The binder covers an exposed strand of a bacterial nucleotidyltransferase, along with the neighboring loops and a short stretch of helix. This surface mixes small hydrophobic patches with several acidic side chains and an arginine on the strand itself.

Target sequence: MTSAFERLLADLSEAGVDYILVGGLAVAFCGHVRATEDVDILVQVDDENLARLLEVLAGFGEGAASGLQADDFTLEEGAIRVVEEFPLDIFTQMSGYRYEDLESMTTTRRVNDHTIRHLNIEGLITLKEESLRDKDQMDVAALRRIQEEEE

Starting minibinder, 83 residues: GEPWFRMKYVGPGRFEPEAIERFYAEAEAVGFERVPERDARPDRPRVAVVLVSEDGWRIHVVSPVSNRERLEEIVLRFIRENR

Computed backbone of the complex, before any changes:
């Protein structure tokens, strides 16, 4: 029953990987549902976390990520895209922000029997508000409206 | 300043030497440059793309940031064709 992306996120959480779900799925979890094709995660770059991450990724899909090593996860803009049944994008830095900069702006959501950690509304706005992309500005506007209704 | 970007695409499959040369030829035909990964530290904004295979080949090209979507299409087709 569980979709492949739900299984992946559950495995990350159960292994104790320090990750934050970001991007379109996180926006949907915050209440702005729109189509998204990717799973986007921001991860902490340290040796123990990367070892846990790589172990989970080795079991993901057809094993595309088996060639990755810890030194592939440099602190820079950009992503590692694992091309499987769905794209998994792994970030170490986004818009100048690293895992440690955003970890206080997270929350959790139960999805079926699993707890998933994702960026909250404040964190998503922080990542997207300076973006020149129309999609990101639409996300920010929607998230701000949701934030206002909660106050 | 223009953004600096590094994209690494990881897909299942093997990349035969002839297929790798075809990938380079297609990428270069649309204005992308092949570089060794260690030489992809730019002193100017651009996108660097690295392909990683199960057998350890690393294919590395760079492009202007504006061409990212074109390069991604070539990369994803290459991965699909060599699964």
């Amino acid at each position: 029953m569980t979709s492949a992306f739900e299984r992946l996120l559950a495995d990350l959480s159960e292994a104790g990987v320090d990750y934050i779900l970001v991007g379109g799925l996180a926006v949907a979890f915050c209440g702005h549902v729109r189509a998204t094709e990717d799973v986007d995660i921001l991860v902490q770059v340290d040796d123990e976390n990367l070892a846990r991450l790589l172990e989970v990724l080795a079991g993901f899909g057809e094993g595309a990520a088996s060639g990755l090593q810890a030194d592939d996860f440099t602190l820079e803009e950009g992503a590692i895209r694992v091309v499987e049944e769905f794209p998994l994008d792994i970030f170490t830095q986004m818009s100048g922000y690293r895992y440690e900069d955003l970890e206080s702006m997270t929350t959790t959501r139960r999805v079926n029997d699993h707890t998933i950690r994702h960026l909250n509304i404040e964190g998503l706005i922080t990542l997207k508000e300076e973006s020149l992309r129309d999609k990101d500005q639409m996300d920010v506007a929607a998230l701000r409206r949701i934030q206002e209704e909660e106050e | 300043g223009e953004p600096w970007f590094r994209m690494k695409y990881v897909g299942p499959g093997r990349f035969e030497p002839e297929a790798i040369e075809r990938f380079y030829a297609e990428a270069e035909a649309v204005g992308f440059e092949r570089v060794p990964e260690r030489d992809a530290r730019p002193d100017r904004p651009r996108v660097a793309v690295v392909l990683v295979s199960e057998d350890g080949w690393r294919i590395h090209v760079v492009s202007p940031v504006s061409n990212r979507e074109r390069l991604e299409e070539i990369v994803l087709r290459f991965i699909r064709e060599n699964r």

All structures and binding verdicts here come from predictions of the interface, and none has been checked by experiment.

At the start, binder R6, K8 and V10 in strand 1 make backbone hydrogen bonds with target E77, A79, R81 and V83. Binder helix 2 lies against target R81 and V83, and strand 3 reaches target D72. Each step makes substitutions in the baseline, the best design up to that point, and is compared with it.

## Step 1: G11N+E72M+I79L

Binder G11 grazes target A64 and V83, binder E72 forms a salt bridge with target R81, and binder I79 rests on target V83. For this variant, binding probably deteriorates, so the baseline stays. No reliable pose emerges. Losing the charge pair or crowding the space beside the glycine could contribute, but the effects cannot be separated.

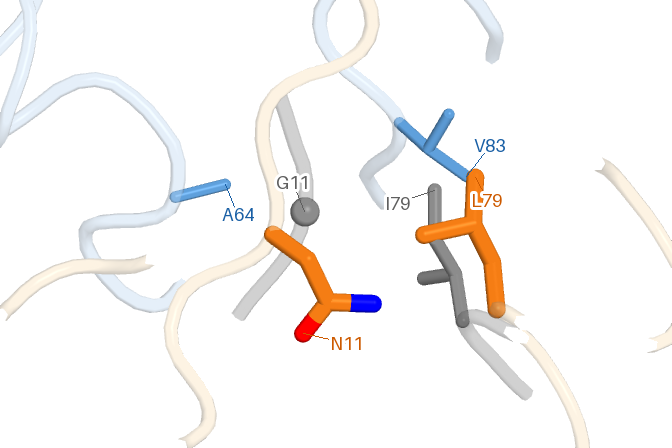
G11N and I79L near target A64 and V83, with old side chains gray, new ones orange and target residues blue. Throughout, dashed lines are the polar contacts of just the one model drawn; a bond that most other predictions lack is treated as absent in the text.

## Step 2: V10F+E72Y+R83V

Binder V10 sits against target A64 and L68, while binder E72 and R83 pair with target R81 and E62. The combination appears highly detrimental to predicted binding and is dropped. The binder cannot be placed with confidence. Phenylalanine may be too bulky for the paired strands, and neither tyrosine nor valine can preserve a salt bridge.

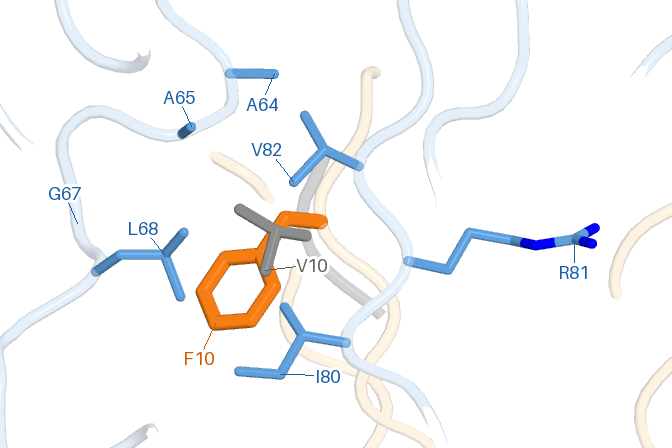
V10F among target A64, L68, I80 and V82.

## Step 3: P12R+R41E

Binder P12 lies against target E62 and A64, whereas loop residue R41 has no lasting contact. Versus the baseline, P12R+R41E is predicted to bind far better, and both substitutions are carried forward.

Binder R12 now lies along target G63 and A64. Binder K8 gains packing against target D72, binder E37 no longer sits near that like charge, and binder R83 loses its salt bridge. Removing proline may let strand 1 settle more comfortably, although R41E could also contribute indirectly.

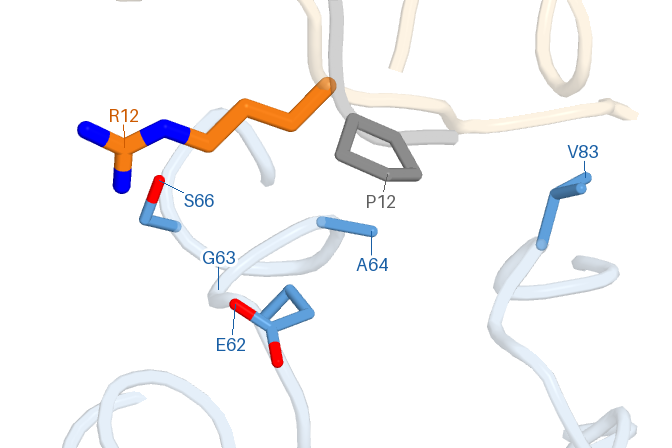
P12R beside target E62, G63 and A64.

## Step 4: R6P+K8R+L76D

Besides pairing through their backbones, binder R6 and K8 form salt bridges with target E76 and D72. Binder L76 touches target V83. The predicted consequence of R6P+K8R+L76D is much worse binding, and it is discarded. There is no trustworthy pose to inspect. Proline lacks the amide hydrogen used in strand pairing, and aspartate puts a charge beside a hydrophobic residue, so either could be responsible.

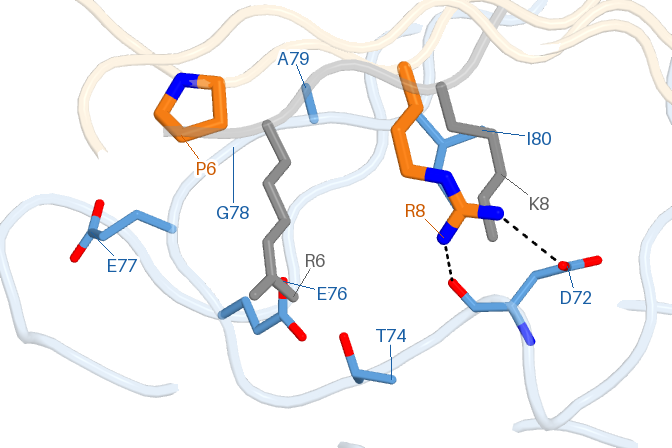
K8R and R6P near target D72, E76, E77 and A79.

## Step 5: R46F+L76F

Binder R46, in strand 2, just reaches target E76, and binder L76 rests on target V83. Compared with the baseline, R46F+L76F produces looser modelled binding and is not kept. Binder F76 contacts target R81 and V83, F46 finds no stable partner, and binder K8 stops packing against target D72. The ring's wider reach seems not to offset the other changes.

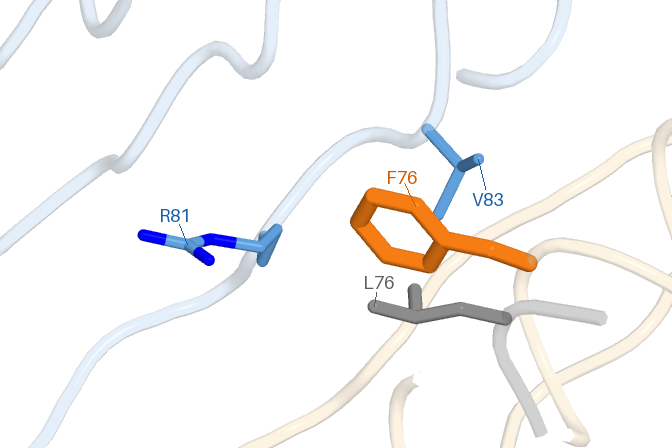
L76F beside target R81 and V83.

## Step 6: R58Q+I79L

Binder R58, in strand 3, hydrogen-bonds to target Q69 and the G67 backbone and pairs with target D72. Binder I79 covers target V83. For this variant, binding probably weakens, leaving the baseline in place. Binder Q58 loses the arginine's contacts and K8 its packing against target D72, while L79 still meets target V83. The cost could lie in leucine's different branching or in the changes around target D72.

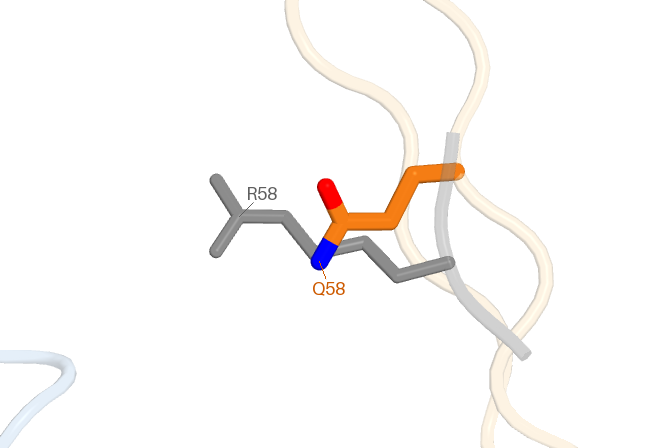
R58Q, with the old binder laid onto the new pose and no target residue close enough to draw.

## Step 7: R6E+M7Q+R58H

Binder R6 and R58 pair with target E76 and D72, and binder M7 covers target A79. R6E+M7Q+R58H appears severely detrimental to predicted binding and is set aside. Binder E6 and Q7 only skim the target strand and H58 disengages, though binder R83 regains target E62. Position 6 loses its backbone bonds as well as its salt bridge, suggesting that repulsion from target E76 helps peel away this end of the strand.

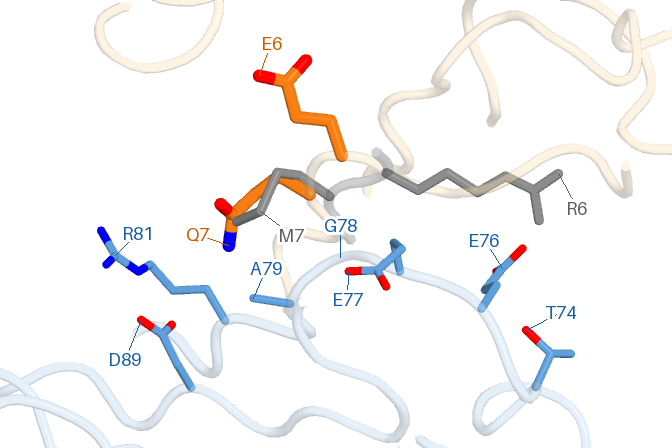
R6E and M7Q near target E76, G78, A79 and R81.

## Step 8: P36R+G56Q+E72D

Binder P36, in a loop, and G56, in strand 3, have no regular target partners, while binder E72 pairs with target R81. Versus the baseline, this variant is predicted to bind better, and all three substitutions are carried forward.

Binder Q56 hydrogen-bonds to target S66 and the G63 backbone, binder D72 keeps the salt bridge, and R36 stays uninvolved. Binder V10 trades target L68 for I80 and V82, and binder W57 takes over from L76 against target V83. Binder K8 loses its packing against target D72. Glutamine plausibly anchors a loop that glycine cannot reach, though it is not tested alone.

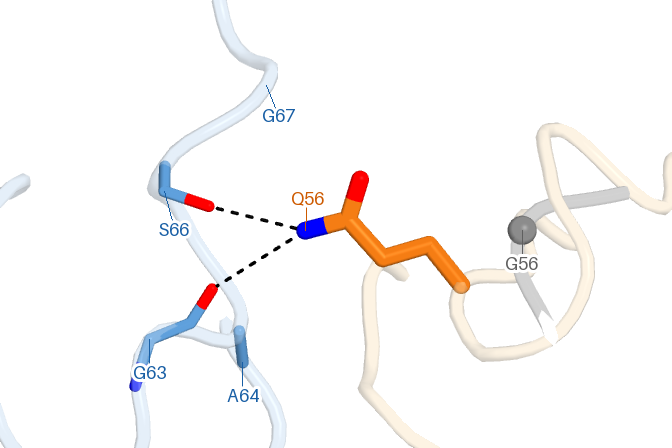
G56Q near target G63 and S66, with the old binder laid onto the new pose.

## Step 9: R12Y+E69R+I79N

Binder R12 lies along target G63 and A64. In helix 2, binder E69 pairs with target R133 and binder I79 touches target V83. With R12Y+E69R+I79N, predicted binding roughly holds, and the baseline is retained. Binder Y12 and N79 still touch target A64 and V83, respectively. Binder R69 finds target D38 but also approaches the like charge of target R81, so gains and losses may cancel.

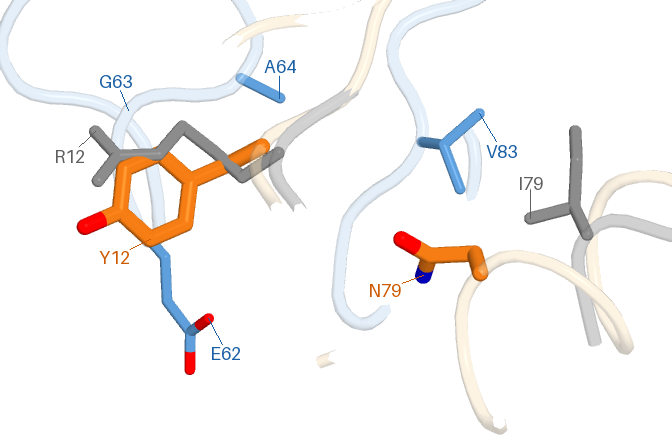
R12Y and I79N near target G63, A64 and V83.

## Step 10: K8Y+R58H

Binder K8 and R58 both form salt bridges with target D72. Compared with the baseline, K8Y+R58H produces far looser modelled binding and is dropped. Binder Y8 keeps the backbone bonds and presses against target L68, D72 and I80, while H58 has no stable contact. Both salt bridges vanish, but that need not be the cause, since an aromatic ring may simply fit poorly at position 8.

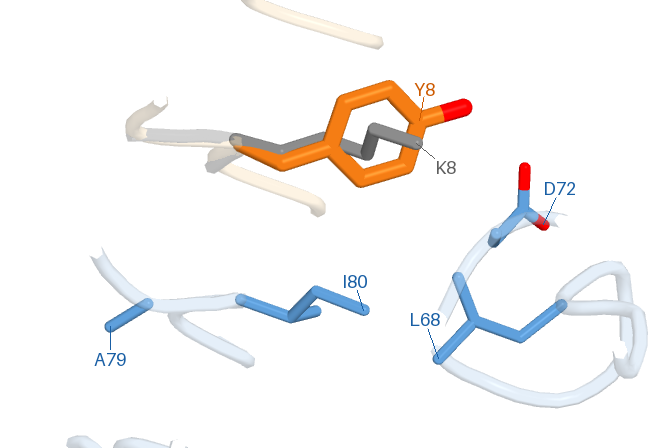
K8Y among target L68, D72, A79 and I80.

## Step 11: R6Y+M7T+V10K

Binder R6 pairs with target E76, binder M7 covers target A79, and binder V10 nestles against target I80 and V82. For this variant, binding probably deteriorates sharply, and the baseline stands. The prediction settles on no convincing arrangement. Burying lysine in a hydrophobic patch is a likely cost, perhaps compounded by the two other changes to the same strand.

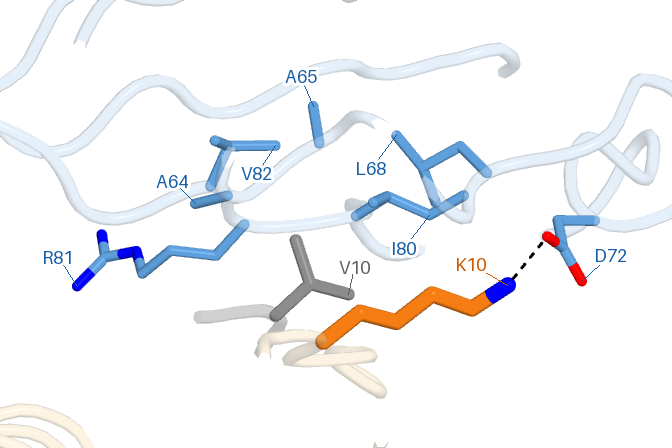
V10K among target A64, L68, I80 and V82.

## Step 12: M7V+R68D+I79Y

Binder M7 and I79 rest on target A79 and V83, while binder R68, in helix 2, sits near the like charge of target R133. The set appears strongly detrimental to predicted binding and is not adopted. Binder D68 removes the repulsion and Y79 still meets target V83, but V7 only brushes the target strand, and binder V10 loses target I80 while regaining L68. A shorter side chain at 7 or a bulkier one at 79 may outweigh the electrostatic relief.

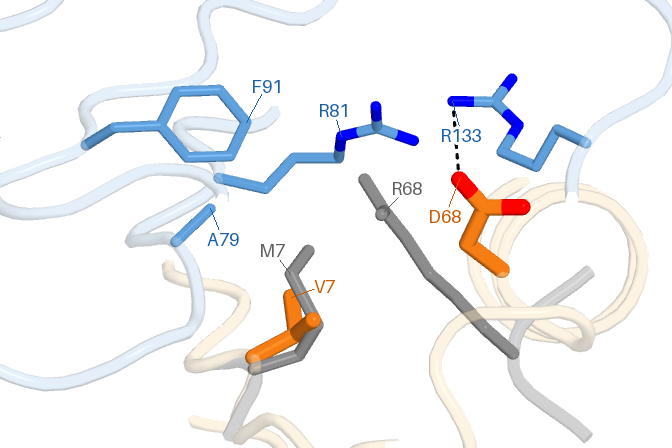
M7V and R68D near target A79, R81, F91 and R133.

## Step 13: Y9H+E69K+R83K

Binder Y9 lies against target R81, binder E69 pairs with target R133, and binder R83 grazes target V83. Versus the baseline, this variant is predicted to bind far worse and is discarded. Binder H9 touches target R81 and V83, K83 remains peripheral, and the salt bridges from binder positions 69 and 72 disappear. Tyrosine may support target R81 better than histidine does, though the contacts do not establish the cause.

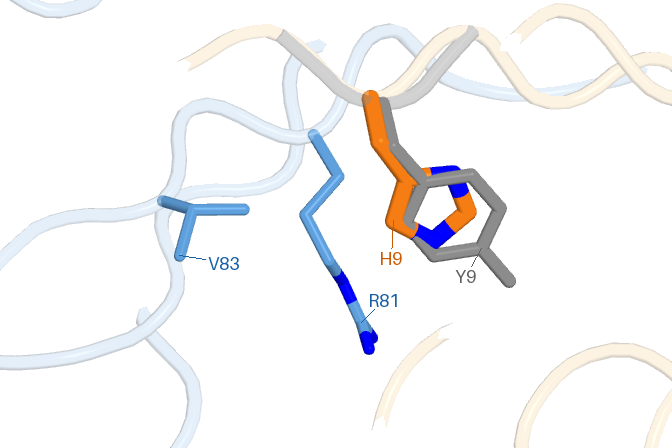
Y9H beside target R81 and V83.

## Step 14: R12L+Q56G

Binder R12 lies along target G63 and A64, and binder Q56 hydrogen-bonds to target G63 and S66. The computed consequence of R12L+Q56G is much weaker binding, so the baseline stays. Binder L12 touches target E62 and A64, but G56 loses the hydrogen bonds and the pose shifts. Binder V10 and W57 give up their packing against target I80, V82 and V83. This reverses much of step 8's rearrangement and supports an anchoring role for Q56, although R12L may share the blame.

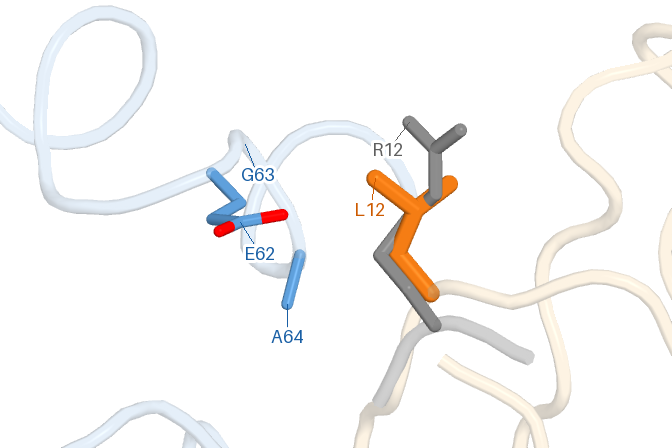
R12L beside target E62, G63 and A64.

## Step 15: E69M+L76Q

Binder E69 pairs with target R133, and binder L76 now only skims target R81. Compared with the baseline, E69M+L76Q produces about equivalent predicted binding and is not carried forward. Binder M69 hardly reaches target R133, while binder Q76 hydrogen-bonds to target R81, which loses its salt bridge with binder D72. The new bond may compensate, or these charge pairs may contribute little.

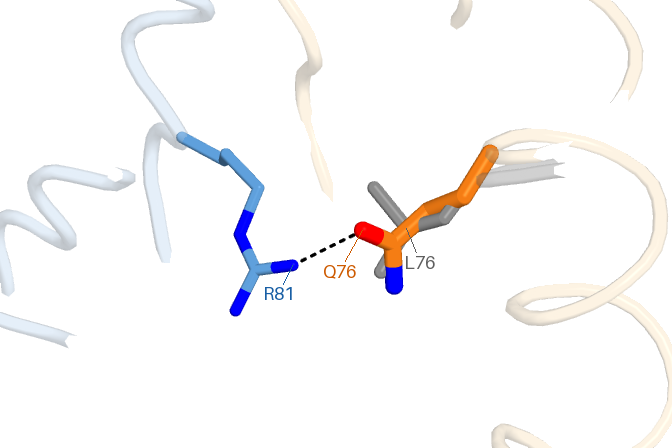
L76Q beside target R81.

## Step 16: F5M+R58I

Binder F5 covers target E77 and G78, and binder R58 engages target D72 and the G67 backbone. For this variant, binding probably persists about unchanged, and the baseline is retained. Binder M5 still touches target E77, I58 disengages, and binder K8 also loses its salt bridge with target D72. Added packing of binder M7 against target G78 and binder V10 against target L68 may compensate. Charge pairing with target D72 therefore seems dispensable here, and its loss alone is unlikely to explain steps 6, 7 and 10.

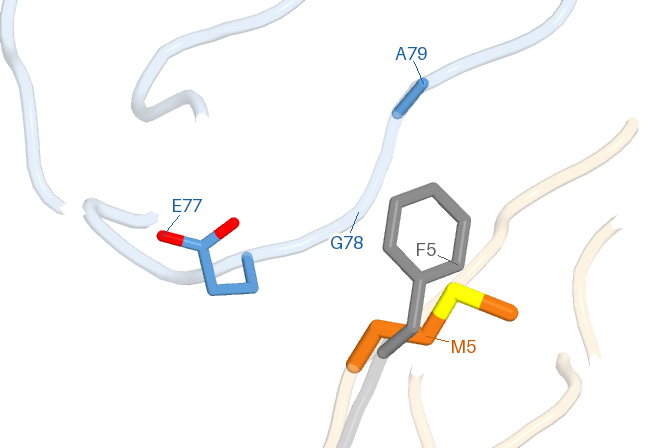
F5M beside target E77, G78 and A79.

## The resulting design

The best design comes from step 8 and carries P12R+P36R+R41E+G56Q+E72D. It is predicted to bind far better than the start, with a confidently modelled interface.

Final sequence: GEPWFRMKYVGRGRFEPEAIERFYAEAEAVGFERVRERDAEPDRPRVAVVLVSEDQWRIHVVSPVSNRERLDEIVLRFIRENR

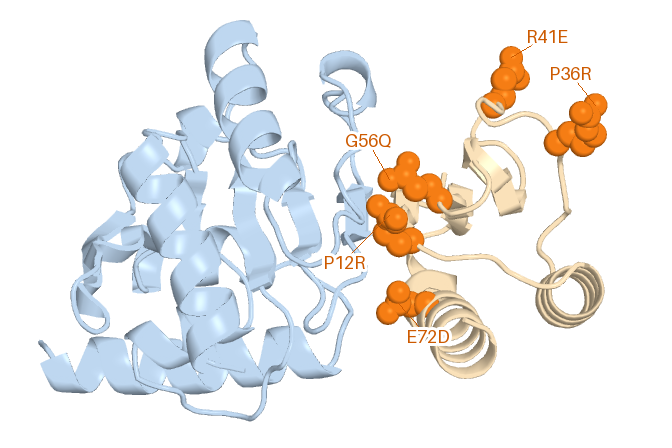
The final complex, with the target pale blue, the binder pale orange and side chains that differ from the start as orange spheres.

## What this target wants

The predictions favor a binder strand whose positions 6, 8 and 10 pair with the target backbone from E77 to V83. Because every step combines substitutions, the side-chain preferences are inferences. They point to arginine at binder position 6 beside target E76, methionine at 7 over target A79, lysine at 8, tyrosine at 9 against target R81, and a compact hydrophobic residue at 10 against target I80 and V82. Beyond the strand, they favor glutamine at 56 for hydrogen bonds to target G63 and S66, with binder W57 and I79 covering target V83.

Binder positions 5, 12, 58, 69, 76 and 79 accept some replacements in particular combinations, and several salt bridges can go without a net predicted cost. The changes to avoid are proline or an acid at 6, shorter or polar residues at 7, an aromatic ring at 8, bulk or charge at 10, and a return to proline at 12 or glycine at 56.